Researcher: The target is carboxylesterase 2 from Beijerinckiaceae: MQLDGPELAPLSGGKAAYLIVLLHGVAAYGYDLFNLAHAWRERLPEAEFIAPNAPFPYDYAPEGRQWFSLADRAPEKLLAGLREAGAILDRFFDELLARRGLDNSCLALVGFSQGAATALYAGLHRQKRIAGVAAFSGALSGAAHLLGEIASKPPVLLVHGEEDNVVPFQSMANAKTALEAAGVKVRAVARPGLGHAIDGAGIALAGDFLREVLASGRAAAGRPA

The starting minibinder is: QKFRFKLILKGPFTEDEKKILKELEKRANELMDKFDDDDEDAYYIYQYYRQKIIEFVERLLLR

The two are predicted to dock like this:
């Protein structure tokens, strides 16, 4: 399945040196997260930003898309949904990288809410290590089963509002603990006074993270800066 | 009315939760009835309340 959604070409005007894929939250579209691309483009002028629409219609309203369903919250059903979304995204990343002549060290993922859970799954289960994953307001759904299937260990940034009443703030600590136990490098940053949202400080932190992990990935791959 | 909320109440909601969601939908649509379809503000007001309604639905699902 090929995903569609908005794309923002590198500010530099040439070929993309990096690929940053933005995974939106449930009941939304790629467009709804695309402000992040505009916020980061001057800091990452060689990056292309891509915000695919999730493959499935949202269960509980006629508009919006979702990566996986919560209609049946049995752990095996949630895991099956994540695996299906992960397989779709894995093929999508292969196609994006191949068309651009880029390898996995040039790819970073950013997700919000359900898209953060999906980004964590997709990044950890990709065979070749990507540059990094930034997860906003996410949870590590089905952690015990997911961590038994890890294929690679990209660095992870977790950013979470302390007043989040949709995905509880404790989810960040739980995810950090589980990921670190699995040998994943994790930075977790709390946002005081923030609910289920991304604030300016979070955008700045994630911008710094993306610059760092993409530069490190390039150096490790032996590619010139 | 161009901007209308329509929740699909299939799934793991209790009967009390369905009642709350139906009342929320009704009240949100009553708010939108106060705006003409071509009012530029109607789009942004609709998007704001849609976000709040979806967050509430997701909060119920994630409990």
């Amino acid at each position: 399945m090929q995903l569609d959604g908005p794309e923002l070409a590198p500010l530099s005007g040439g070929k993309a040196a990096y690929l940053i894929v933005l995974l939106h939250g449930v009941a939304a579209y790629g467009y709804d997260l695309f402000n992040l691309a505009h916020a980061w483009r001057e800091r990452l002028p060689e990056a292309e930003f891509i915000a695919p629409n999730a493959p499935f219609p949202y269960d509980y309203a006629p508009e919006g898309r979702q990566w996986f369903s919560l209609a049946d919250r049995a752990p095996e059903k949630l895991l099956a949904g994540l695996r299906e979304a992960g397989a779709i995204l894995d093929r999508f990343f292969d196609e994006l990288l191949a068309r651009r002549g880029l390898d996995n060290s040039c790819l970073a993922l950013v997700g919000f809410s359900q898209g953060a859970a999906t980004a964590l799954y997709a990044g950890l289960h990709r065979q070749k290590r990507i540059a990094g994953v930034a997860a906003f307001s996410g949870a590590l759904s089905g952690a015990a089963h997911l961590l038994g299937e890890i294929a690679s260990k990209p660095p992870v940034l977790l950013v979470h509002g302390e007043e989040d009443n949709v995905v509880p703030f404790q989810s960040m600590a739980n995810a950090k603990t589980a990921l670190e136990a699995a040998g994943v490098k994790v930075r977790a940053v709390a946002r005081p006074g923030l609910g289920h949202a991304i604030d300016g400080a979070g955008i700045a932190l994630a911008g710094d993270f993306l610059r760092e992990v993409l530069a490190s990935g390039r150096a490790a791959a032996g590619r010139p800066a | 009315q161009k901007f209308r909320f329509k929740l699909i109440l299939k799934g793991p909601f209790t009967e009390d939760e369905k009642k709350i969601l139906k009342e929320l939908e009704k009240r949100a649509n009553e708010l939108m009835d106060k705006f003409d379809d071509d009012d530029e503000d109607a789009y942004y007001i609709y998007q704001y309340y849609r976000q709040k309604i979806i967050e509430f639905v997701e909060r119920l699902l994630l409990r």

Modeller: All structures and binding changes here are computed, not measured.

Researcher: Would you expect mutating binder Gln47 to Lys, Ile54 to Val and Arg59 to Ile to destabilise the complex?

Modeller: Yes, it is likely destabilised, so the starting design remains our template. Lys47 gains a salt bridge to target Asp32, and Val54 still meets target Ala27 and Tyr58. But Ile59 only grazes target Asn165, where arginine packed. The binder also loses its Tyr46 hydrogen bond and Arg50 salt bridge to target Glu63, which may outweigh the gain.

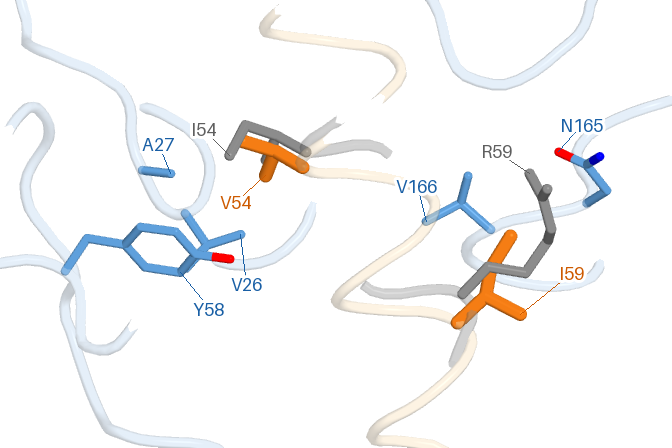
Binder Ile54 to Val and Arg59 to Ile near target Ala27, Tyr58 and Asn165, with old side chains gray, new ones orange and target residues blue. Each close-up shows one of several predicted models, with close polar atoms joined by dashes; the discussion ignores those that don't recur across predictions.

Researcher: Does the variant with Tyr46 to Val and Leu61 to Phe show enhanced affinity?

Modeller: No, predicted affinity is greatly diminished, and no reliable pose emerges. Valine cannot make tyrosine's hydrogen bond to target Glu63, and phenylalanine may crowd the spot where Leu61 rests against target Tyr60 and Leu70.

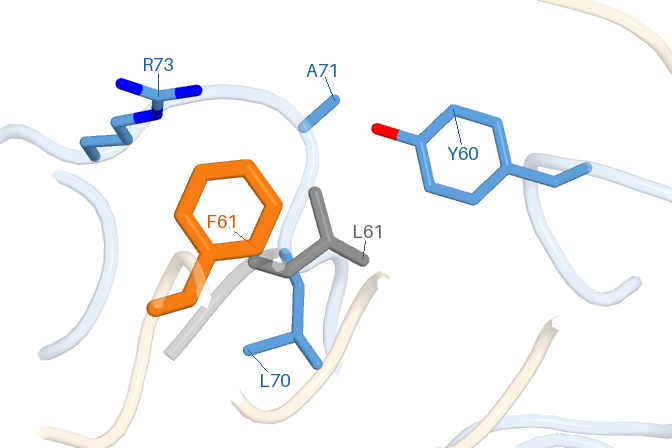
Leu61 to Phe near target Tyr60, Leu70 and Arg73.

Researcher: Would Arg50 to Lys with Glu55 to Asp hurt the binder's grip?

Modeller: Yes, predicted binding weakens. Arg50 hydrogen-bonds to the backbone of target Ala27 and Glu63 and forms that salt bridge, whereas Lys50 merely brushes Ala27. Asp55 keeps the contact with target Val166, so I suspect the loss of arginine's branched set of hydrogen-bond donors.

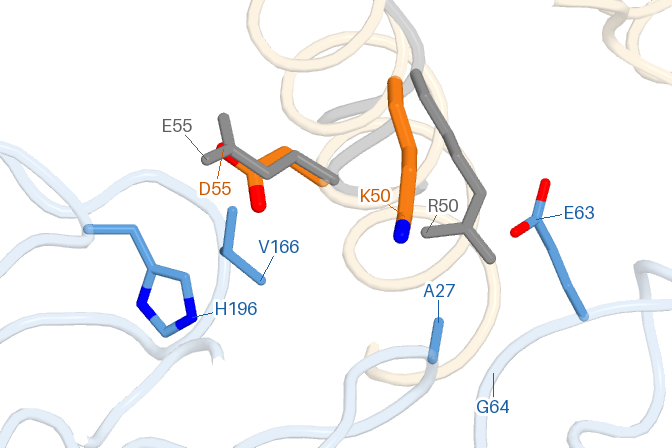
Arg50 to Lys and Glu55 to Asp near target Ala27, Glu63 and Val166.

Researcher: Would Tyr43 to Phe, Arg50 to Lys and Arg59 to Ile destabilise the complex?

Modeller: Yes, probably severely; the binder's placement becomes uncertain. Tyr43 has no consistent target contact, so the lost arginine contacts are easier to suspect, though the three mutations cannot be separated.

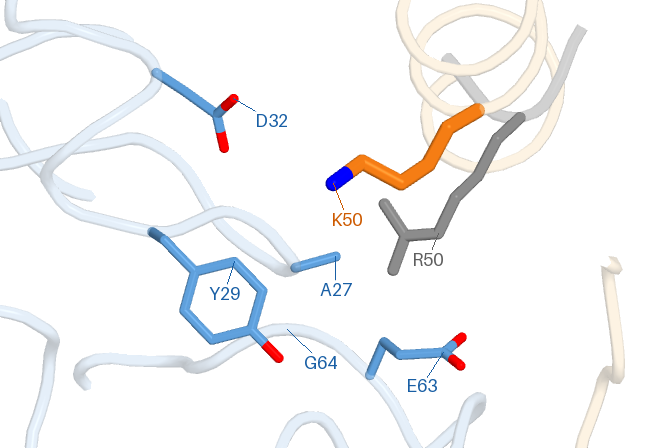
Arg50 to Lys near target Ala27, Asp32 and Glu63.

Researcher: Is affinity enhanced by Tyr46 to Asn, Ile54 to Arg and Arg59 to Gln?

Modeller: No, it is predicted to fall sharply, without a dependable pose. Arg54 puts a long, charged side chain where isoleucine fits against target Ala27 and Tyr58, and Asn46 may be too short to reach target Glu63.

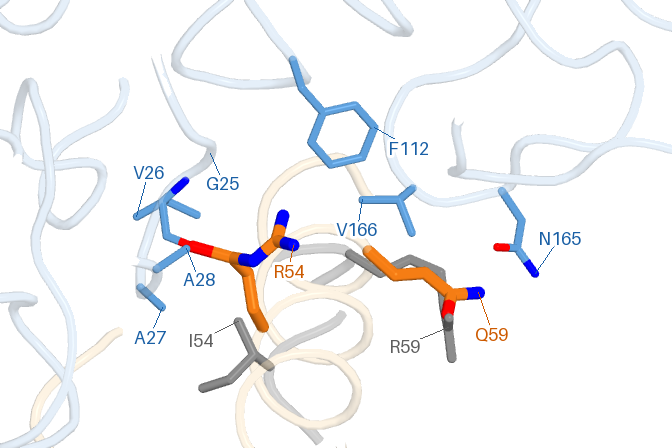
Ile54 to Arg and Arg59 to Gln near target Val26, Ala27 and Asn165.

Researcher: Would Lys10 to Trp, Arg50 to Lys and Glu55 to Tyr hurt the grip?

Modeller: Yes, modelled binding is much weaker and the pose unresolved. Besides losing Arg50, the binder may struggle to fit new aromatic rings beside target Tyr60 and Val166.

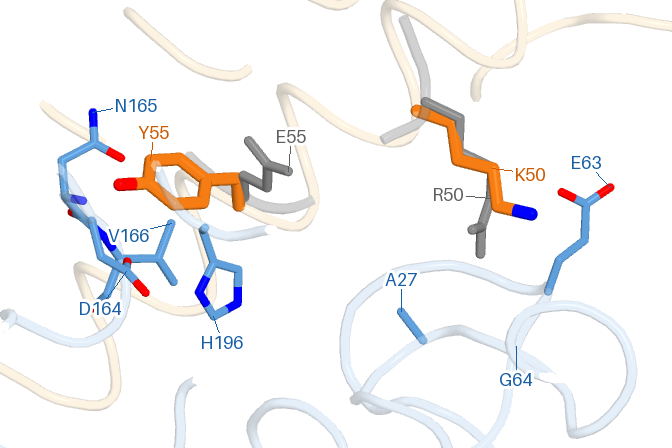
Arg50 to Lys and Glu55 to Tyr, overlaid on the template's pose near target Glu63 and Val166.

Researcher: Would you expect Gln47 to Lys, Val57 to Ile and Arg59 to Ile to destabilise the complex?

Modeller: No, it is likely stabilised, and this variant becomes the template. Lys47 pairs with target Asp32, which glutamine did not steadily contact. Ile57 keeps valine's contact with target Tyr60, and Ile59 extends from target Asn165 onto nonpolar Val166. The first variant shares two of these mutations, so retaining Ile54, enlarging position 57, or both, probably makes the difference.

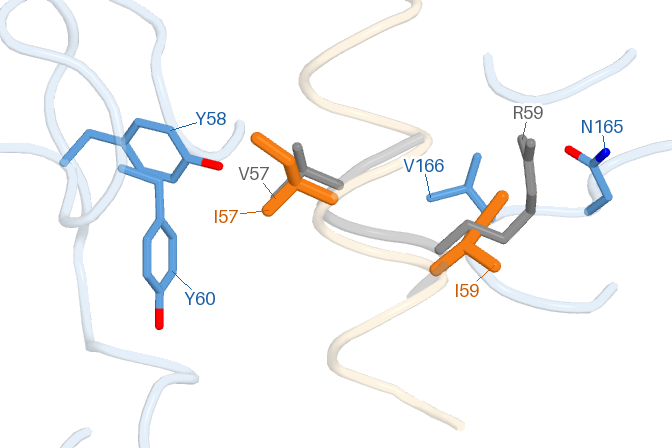
Val57 to Ile and Arg59 to Ile near target Tyr60, Asn165 and Val166.

Researcher: Do Phe13 to Trp, Ile59 to Met and Leu61 to Asp enhance affinity over this template?

Modeller: No, computed affinity drops steeply, with no trustworthy pose. Asp61 brings a charge to leucine's hydrophobic seat on target Tyr60 and Leu70, which is plausibly costly. Trp13 and Met59 may also disturb packing on target Tyr60 and Val166, respectively.

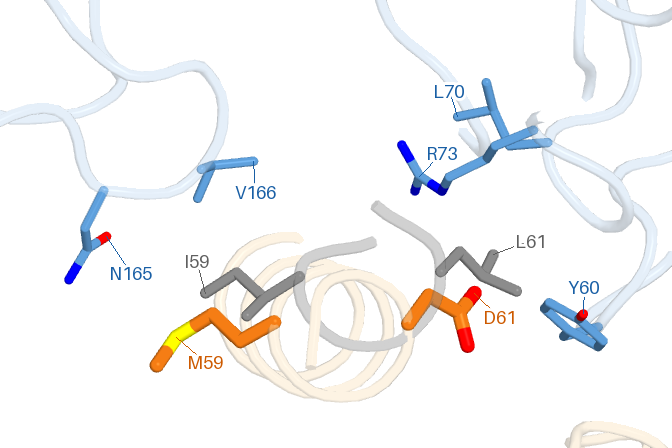
Leu61 to Asp and Ile59 to Met near target Tyr60, Leu70 and Val166.

Researcher: Would Arg50 to Ile with Leu61 to Trp hurt the grip?

Modeller: Yes, predicted binding weakens greatly, and the binder finds no convincing position. Isoleucine's side chain cannot hydrogen-bond to the target backbone as Arg50 does, and tryptophan may be too bulky beside target Leu70.

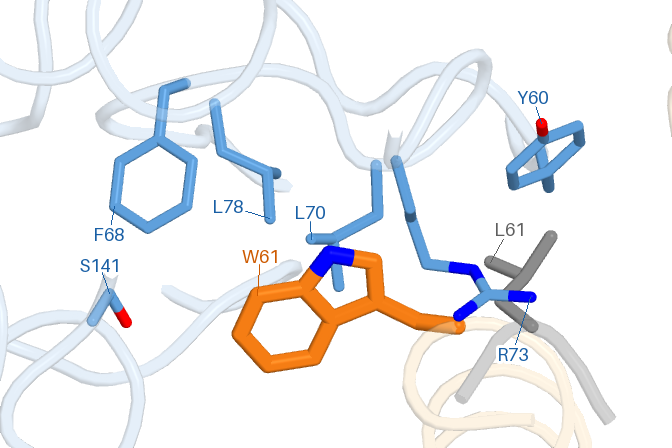
Leu61 to Trp, overlaid on the template's pose near target Tyr60, Leu70 and Arg73.

Researcher: Would Arg4 to Asp, Ile57 to Arg and Glu58 to Asn destabilise the complex?

Modeller: Yes, likely by a wide margin, leaving the pose in doubt. Asp4 could repel target Glu63, Arg57 replaces a hydrophobic partner of target Tyr60, and shorter Asn58 may lose glutamate's contacts with target Val26 and Val166.

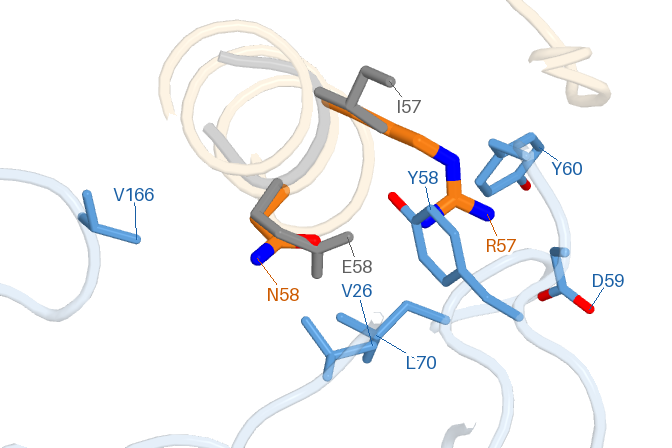
Glu58 to Asn and Ile57 to Arg, overlaid on the template's pose near target Val26, Tyr60 and Val166.

Researcher: Does Arg50 to Ala with Leu62 to Met give enhanced affinity?

Modeller: No, predicted affinity is far lower, with no credible pose. Leu62 only skims target Arg73 and Val166 in this template, so removing Arg50's hydrogen bonds seems the likelier cause.

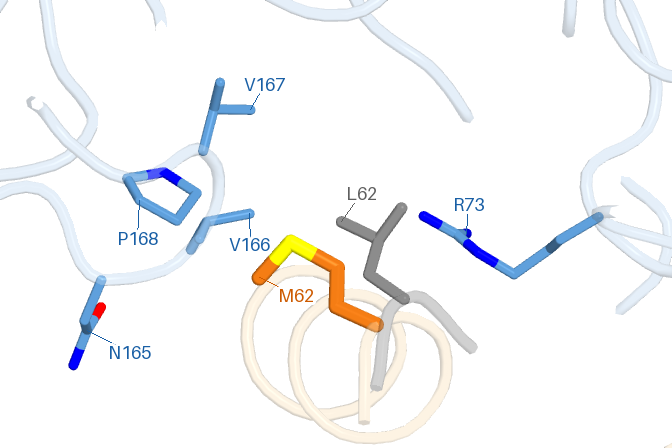
Leu62 to Met near target Arg73 and Val166.

Researcher: Would Tyr46 to Arg, Glu55 to Arg and Arg63 to Asn hurt the grip?

Modeller: Yes, binding is expected to weaken greatly. Arg46 finds no lasting partner in place of target Glu63, and Asn63 loses the backbone hydrogen bond to target Arg73. Arg55 lies against target Val166 and His196 as glutamate did, although its reversed charge could matter.

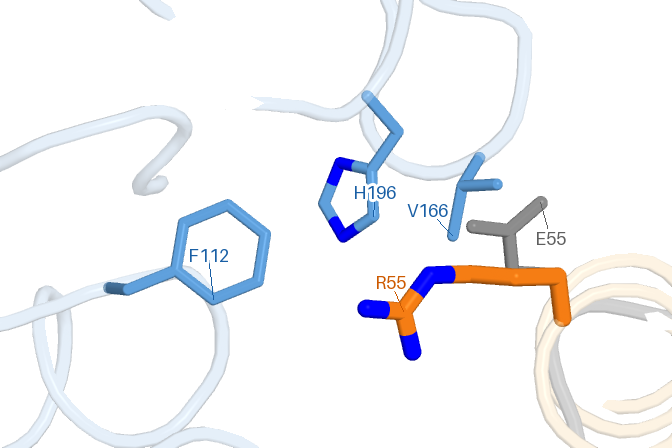
Glu55 to Arg near target Val166 and His196.

Researcher: Would you expect Arg4 to Lys, Tyr46 to Gln and Glu55 to Lys to destabilise the complex?

Modeller: Yes, it is likely much less stable, with no settled pose. Arg4 has little target contact to lose. As in the previous variant, Tyr46 is replaced and position 55 turns positive, and either could be responsible.

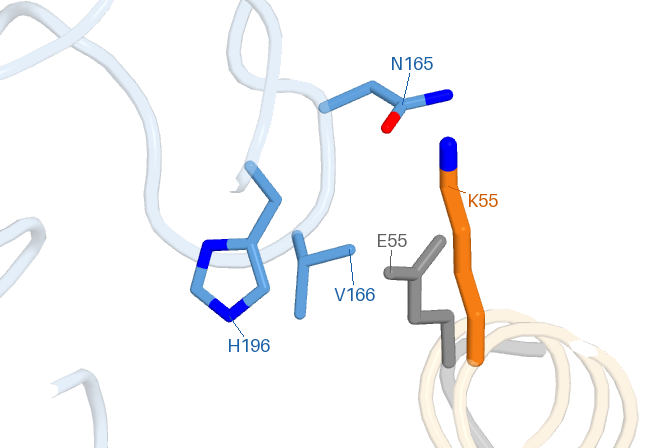
Glu55 to Lys near target Asn165, Val166 and His196.

Researcher: Do Ile8 to Ser, Leu62 to Phe and Arg63 to His enhance affinity?

Modeller: No, modelled affinity is greatly diminished. Ser8 keeps the backbone hydrogen bond to target Tyr60 but loses isoleucine's packing against target Ala61 and Pro62, suggesting that side-chain bulk matters here. His63 lets go of target Arg73, and Phe62 remains as peripheral as leucine.

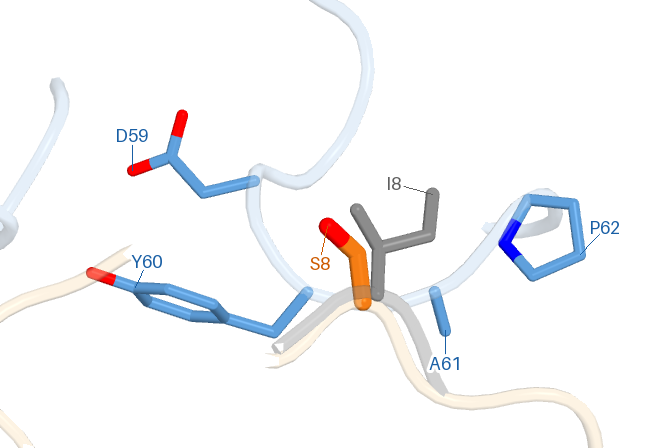
Ile8 to Ser near target Tyr60, Ala61 and Pro62.

Researcher: Would Leu7 to Ile, Pro12 to Asp and Phe13 to Tyr hurt the grip?

Modeller: Yes, predicted binding weakens. Ile7 and Tyr13 keep similar contacts with target Tyr60, Asp12 adds a hydrogen bond to it, and binder Lys10 gains a salt bridge to target Asp59. Binder Arg63 loses its bond to target Arg73, but the contacts alone do not clearly explain the decline.

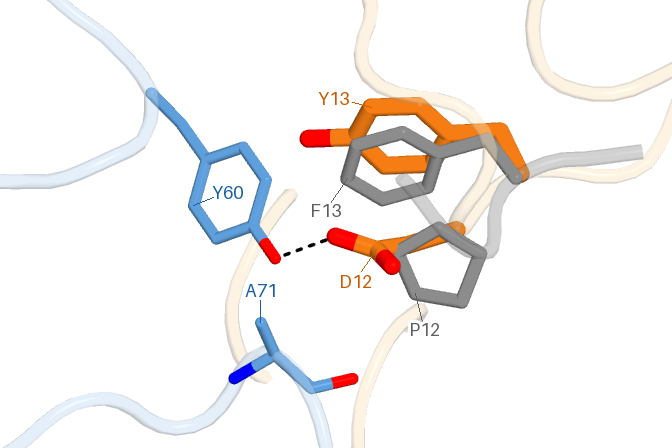
Pro12 to Asp and Phe13 to Tyr near target Tyr60 and Ala71.

Researcher: Would Glu55 to Asp with Glu58 to Met destabilise the complex?

Modeller: No, it is likely stabilised, and both mutations enter the template. Both residues still touch target Val166, while Asp55 gives up target His196 and Met58 gives up target Val26. Added contacts therefore do not explain it; uncharged methionine may simply be cheaper to bury than glutamate. Neither mutation appears alone, so credit stays with the pair.

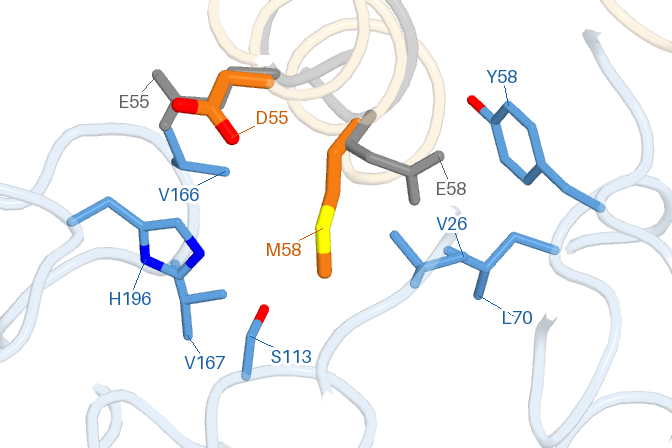
Glu58 to Met and Glu55 to Asp near target Val26, Val166 and His196.

Researcher: Which design is best overall?

Modeller: This last one, which carries Lys47, Asp55, Ile57, Met58 and Ile59. It has a confident modelled interface and is predicted to bind far better than the start: QKFRFKLILKGPFTEDEKKILKELEKRANELMDKFDDDDEDAYYIYKYYRQKIIDFIMILLLR

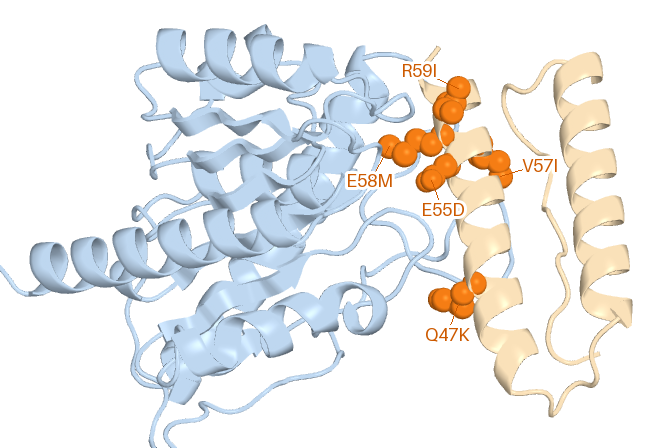
The final complex, with the target pale blue, the binder pale orange and side chains differing from the start as orange spheres.

Researcher: What does this target want from a binder?

Modeller: The predictions favor hydrophobic packing on its loops, supported by well-placed polar contacts. Binder Ile8, Phe13, Ile57 and Leu61 gather around target Tyr60, while Ile54 covers target Ala27 and Tyr58. Target Val166 takes nonpolar Met58 and Ile59 alongside a short, acidic Asp55.

For polar contacts, they favor binder Arg50 bonding to the backbone of target Ala27 and Glu63, Lys47 pairing with target Asp32, and the binder's C-terminal backbone holding target Arg73.

They disfavor replacing binder Tyr46, Arg50 or Arg63, shrinking Ile8 or Ile54, putting charges at 54, 57 or 61, making 55 positive, and placing aromatic rings at 61. Because mutations always come in groups, each of these position-specific preferences is an inference.